# Substitutions in a minibinder against a Haladaptatus DUF7351 protein

The starting design is a 65-residue minibinder that lays its three helices against a DUF7351 domain-containing protein from Haladaptatus sp. W1. None of these binders was made or tested, and all structures and binding effects are predictions.

Target sequence, possibly one domain of the protein: MPPNAAADATVEELVELATVLVHRAVELVLLGTCPKCYDSISTAVRPVETEVGEEVVPRFHAVCETCGGQLLGPIGFCLLSHLEVNALYNRHGRSVHTAYLWELEFAQNDGSLVDERDDDPLRLTFRLEDEELSVTIDDTAHATETTRRTVE

Starting design: GPTLTERYANAIREAAREGKFNLAAFLIQQLEYPARGEPLGSEEIERLAEELRRAVREEYRKSRQ

Backbone model:
């Protein structure tokens, strides 16, 4: 029999699947929908120690109380569906929807860029080309205020 | 050009070199979850993930010196 008759998932196919699944899961979570059971899901900013060290960083955390599904990832994921963030990328010929998450400047920051105090909100600041966006994030991991400026 | 697998691994290594350890760790975790849900190719994915995790921890150790 030809050796290709029962090809199973290759490493390349599994990596492709991983990139697609995480992107869709985050999009559903931002709509308030659990990617596992499709019931409601809530989001929060959760300070956690990184897996590699002692530093405590804010993380994007989603929890479905119906099925127990959870997503814990970089805080910048809360901006994946943000209209002004998407518009910024579109102006520069890029699409957030089709990008790999590691290519997105806002997804690369660990949130340790903001020194949060008691009641001070978290701010995420990132740059694309000559534009800088600063987005304020509340404790439910939702954007509340966005400022933009042109930088030299 | 490089395969998607090579691009993924390089993204993890670059993130770690740039001090973006939360992103690097997350990408390794996502690599492992699909591999555990898929029966074939999983040994190669697990070896790759362990290799990358070791590389990320080494970069973290360097960053504290």
């Amino acid at each position: 029999m030809p050796p290709n008759a029962a090809a199973d998932a290759t490493v390349e196919e599994l990596v492709e699947l991983a990139t697609v699944l995480v992107h869709r899961a985050v999009e559903l979570v931002l709509l308030g929908t659990c990617p596992k059971c499709y019931d409601s899901i809530s989001t929060a900013v959760r300070p956690v120690e990184t897996e590699v060290g002692e530093e405590v960083v804010p993380r994007f955390h989603a929890v479905c109380e119906t099925c127990g599904g959870q997503l814990l990832g970089p805080i910048g994921f809360c901006l994946l569906s943000h209209l002004e963030v998407n518009a910024l990328y579109n102006r520069h010929g890029r699409s957030v929807h089709t990008a790999y998450l590691w290519e997105l400047e806002f997804a690369q920051n660990d949130g340790s860029l903001v020194d949060e105090r008691d009641d001070d909100p978290l701010r995420l600041t990132f740059r694309l080309e000559d534009e800088e966006l600063s987005v304020t994030i509340d404790d439910t991991a939702h954007a509340t205020e966005t400022t933009r400026r042109t930088v030299e | 050009g490089p395969t998607l697998t090579e691009r993924y691994a390089n993204a993890i290594r670059e993130a770690a070199r740039e001090g973006k350890f939360n992103l690097a760790a997350f990408l390794i975790q996502q690599l492992e979850y699909p591999a555990r849900g898929e029966p074939l190719g999983s040994e190669e994915i697990e070896r790759l993930a362990e290799e990358l995790r070791r590389a990320v921890r080494e970069e973290y150790r360097k960053s504290r010196q």

Binder helix 1 lies against target E12, V15, Y100 and W102. Helix 2 covers target P74, F77 and Q108, and the end of helix 3 reaches the target's acidic E51–E54 loop. Each mutant is built on the best design so far and compared with it.

1. G41->I with R57->N is predicted to make the binder bind far worse. Binder G41 is a loop residue with no lasting target contact, and R57 in helix 3 only grazes target E51 and V52. The mutant cannot be placed reliably on the target. The loop may need glycine's flexibility, but the two effects cannot be separated.

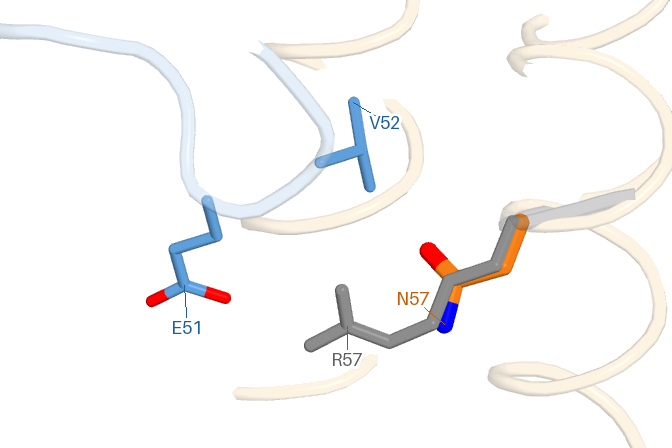
R57->N near target E51 and V52, overlaid on the earlier pose, with the old side chain gray, the new one orange and target residues blue. Here and below, any dashes link polar atoms that lie close in one sampled model; some don't hold up in repeat predictions, and the text doesn't count them.

2. Once L31->P and V56->F are in the sequence, predicted affinity is much lower. Binder L31 rests on target V15, and binder V56 brushes target V52. The mutant has no dependable binding position. Proline probably distorts helix 2, though the added bulk in helix 3 could also contribute.

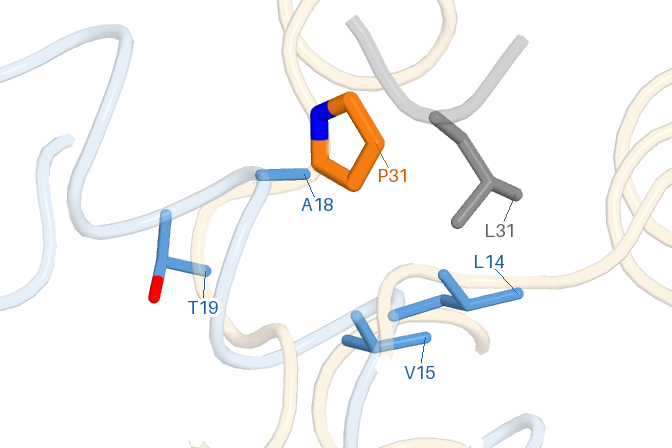
L31->P overlaid on the earlier pose, beside target L14, V15, A18 and T19.

3. The Y60->Q change badly hurts predicted binding. The tyrosine in helix 3 lies against target V52 and G53, and with glutamine no convincing complex forms. This suggests that the broad ring anchors the helix to the target loop.

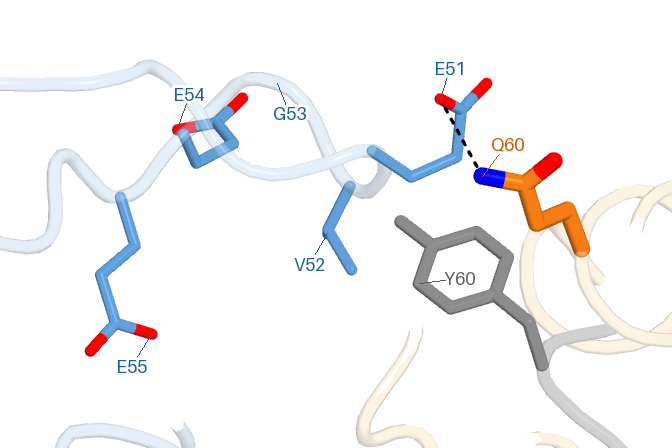
Y60->Q beside target residues E51 through E55.

4. L23->F is expected to make the binder bind better. In helix 2, leucine contacts only target Q108, whereas phenylalanine also reaches L101, W102 and A107, apparently filling a largely hydrophobic pocket. Binder N22 gains contact with target V57 and a hydrogen bond to D110, while binder F26 and L27 lose some packing. The substitution is kept.

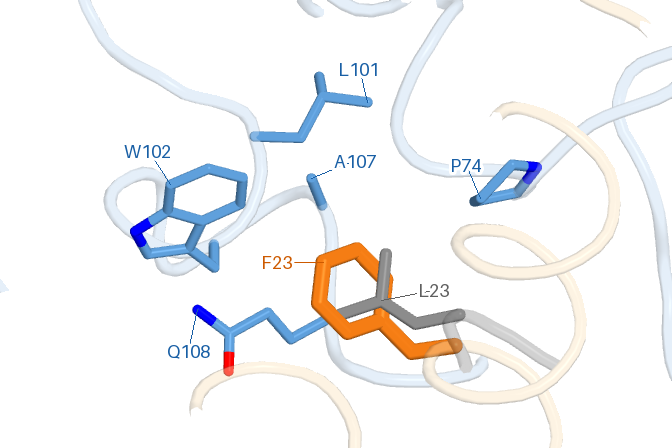
L23->F among target L101, W102, A107 and Q108.

5. With F23->W in place, computed affinity is far lower. Tryptophan keeps the same target neighbors and adds P74, but binder N22 loses its hold on target V57 and D110. The larger ring may overfill the pocket and shift the start of helix 2. F23 stays.

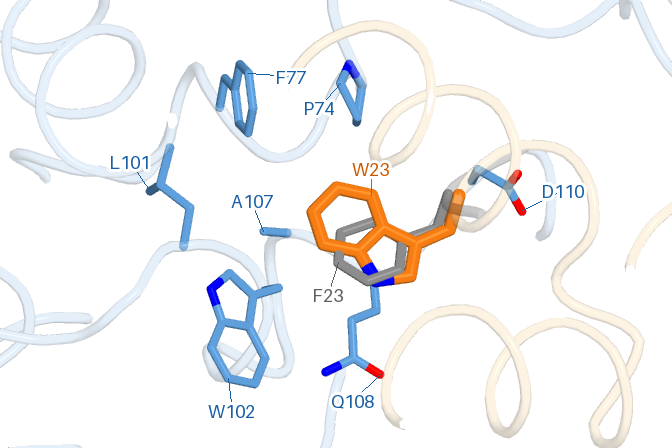
F23->W with target P74, W102, Q108 and D110.

6. The S42->E change sharply weakens modelled binding. This loop serine only skims target L14, and the mutant's placement is uncertain. So faint a contact does not explain the loss.

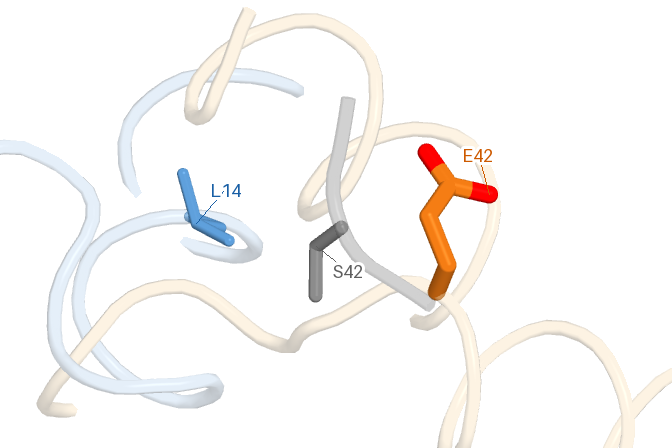
S42->E overlaid on the earlier pose, near target L14.

7. A25->F makes the binder a better predicted partner for the target. The alanine in helix 2 hardly reaches target V52, while phenylalanine lies against both E51 and V52. Binder Q29 also gains a hydrogen bond to target E51. The larger side chain probably closes a gap beside the loop, and it is carried forward.

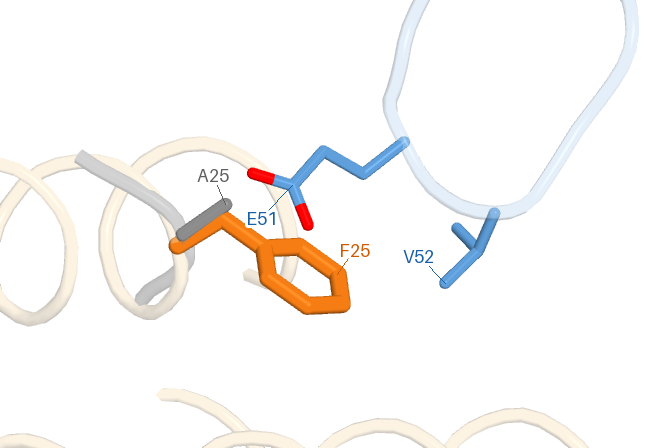
A25->F beside target E51 and V52.

8. Once R7->L and Y8->I are introduced, expected affinity falls steeply. Binder R7 loses its packing against target Y100 and its salt bridge to E103, leaving a leucine that just brushes target W102. Binder Y8 spans target V15, T19 and W102, but isoleucine reaches only W102. Either loss could loosen helix 1.

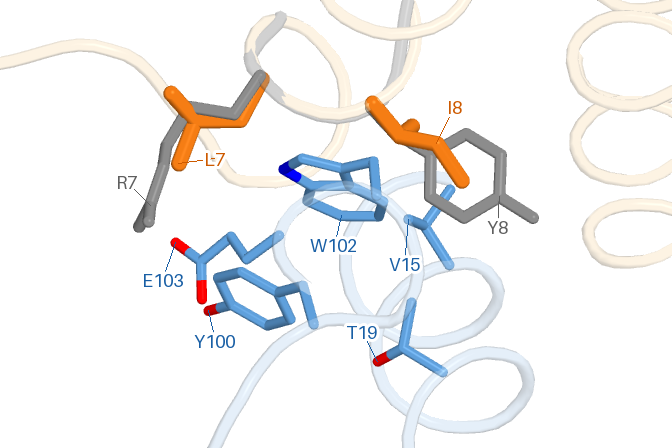
R7->L and Y8->I with target V15, T19, Y100, W102 and E103.

9. The T5->V and F25->V changes together are about neutral for predicted binding. Binder position 5 loses its side-chain hydrogen bond to target E12, keeps the backbone one, and adds packing against target V11 and E12. Binder V25 still contacts target E51 and V52, so a ring may be unnecessary there, although opposing effects could be cancelling. Neither is kept.

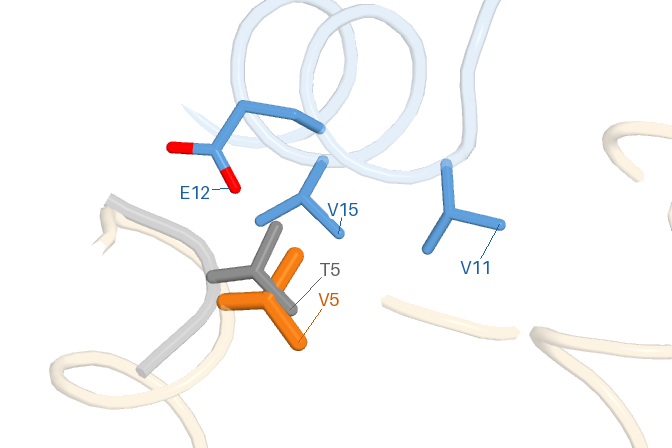
T5->V beside target V11, E12 and V15.

10. N22->S is predicted to leave the binder binding much as before. At the start of helix 2, asparagine touches target T50 and hydrogen-bonds to D110. Serine instead touches target V57 and hydrogen-bonds to R59. One polar arrangement seems to stand in for the other, and N22 stays.

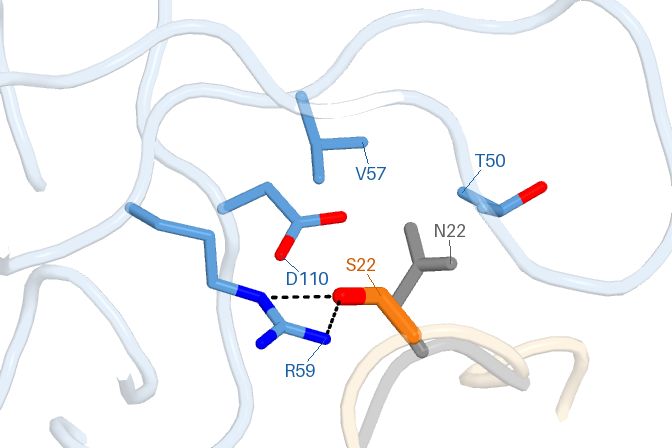
N22->S among target T50, V57, R59 and D110.

11. With Y8->L and L40->K in the sequence, modelled affinity is much lower. Like isoleucine, leucine at binder position 8 retains target W102 but loses V15 and T19. In the binder loop, lysine gives up L40's hydrophobic contact with target L14. Both remove packing, so neither can take the blame alone.

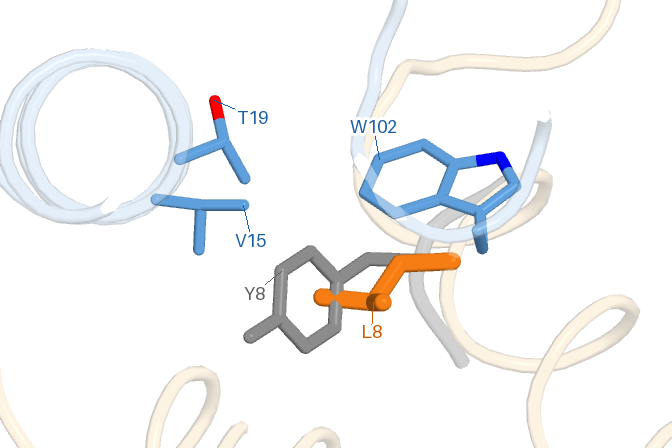
Y8->L with target V15, T19 and W102.

12. The R7->P change hurts predicted binding. The contact with target Y100 and the salt bridge to E103 disappear, and binder L4 slips off target V15 and W102. Proline lacks arginine's reach and charge, and it may also disturb helix 1.

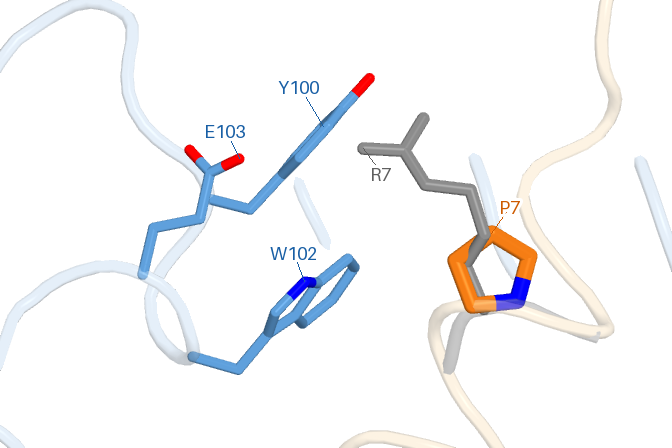
R7->P beside target Y100, W102 and E103.

13. T3->H with A11->I is computed to make the binder bind far worse. Histidine strengthens a faint contact with target E12, and isoleucine sits on target W102 as alanine does. However, binder N22 and Q29 lose their hydrogen bonds to target D110 and E51. Extra bulk against W102 might displace the binder, but the pair leaves the cause open.

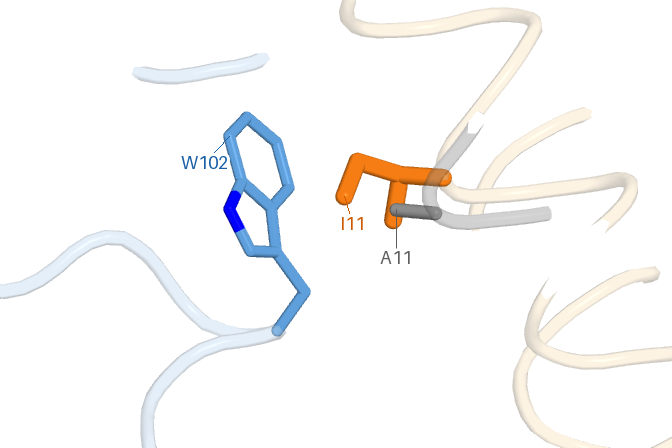
A11->I against target W102.

14. Once Y33->Q is in place, predicted affinity is essentially unchanged. Neither residue at this loop position holds a contact with the target. Binder P34 and A35 lose touch with target L21 at little apparent cost. Y33 is retained.

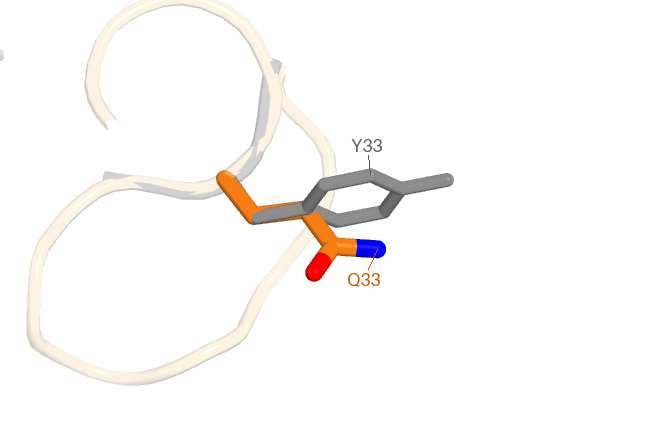
Y33->Q, with no target residue near enough to draw.

15. The F23->L and L31->S changes greatly hurt expected binding. Leucine withdraws from target L101, W102 and A107, keeping only Q108. Serine loses target V15 and merely grazes A18. The first substitution reverses the gain of mutant 4, and the second probably adds to the damage by removing hydrophobic packing.

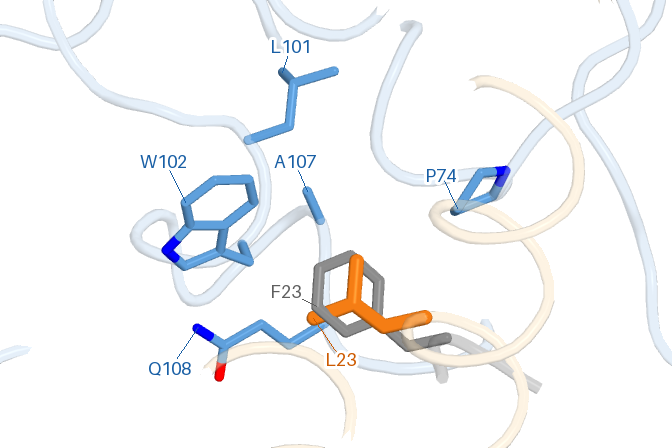
F23->L among target L101, W102, A107 and Q108.

16. F26->D with R36->G is predicted to make the binder bind better. In helix 2, F26 lies on target G73, P74 and F77. Aspartate keeps P74 and forms a salt bridge with target R59, despite the like charge of target D110 nearby. In the binder loop, R36 has no stable contact, and glycine lightly touches target Q70 and L71. Binder Q30 leaves target V22 for F77 and a hydrogen bond to the L72 backbone, while binder P34 gains a backbone hydrogen bond with target V22. The charge pair, a more flexible loop or both may be responsible. Both substitutions are kept.

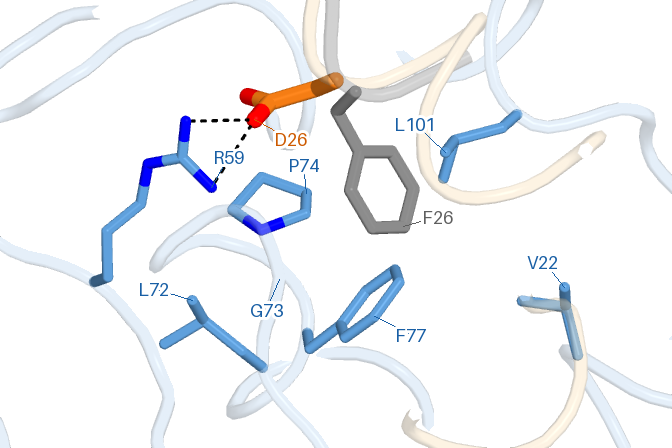
F26->D with target R59, G73, P74 and F77.

## The final design

The best design overall carries L23->F, A25->F, F26->D and R36->G, and it is predicted to bind far better than the start, with a confidently modelled interface.

Final sequence: GPTLTERYANAIREAAREGKFNFAFDLIQQLEYPAGGEPLGSEEIERLAEELRRAVREEYRKSRQ

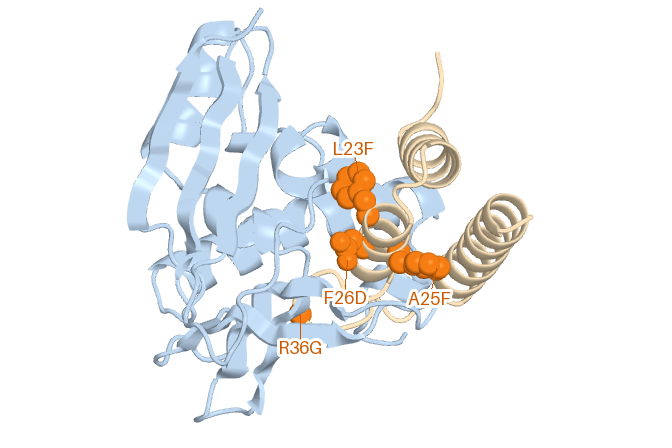
The final complex, with the target pale blue, the binder pale orange and side chains that differ from the start as orange spheres.

## What this target wants

In binder helix 2, the predictions favor phenylalanine at 23, against target W102, A107 and Q108. Leucine appears too small there and tryptophan too large. Binder position 25 favors a hydrophobic side chain larger than alanine against target E51 and V52, while 22 accepts either asparagine or serine. Aspartate at 26, facing target R59, is favored together with glycine at 36.

In helix 3, the predictions favor tyrosine at 60 on the target's acidic loop, with binder R53, R57 and R64 supplying opposite charges. In helix 1, they favor arginine at 7 for target E103, tyrosine at 8 spanning target V15 to W102, and a small residue at 11. Binder leucines 31 and 40 cover target V15 and L14. The evidence for positions 8, 11, 31 and 40 comes only from paired substitutions.

The predictions argue against prolines in the contacting helices and against shortening the side chains at 7, 8 and 60. They also call for care in the binder loop around G41 and S42, where a substitution can be costly even with almost no target contact.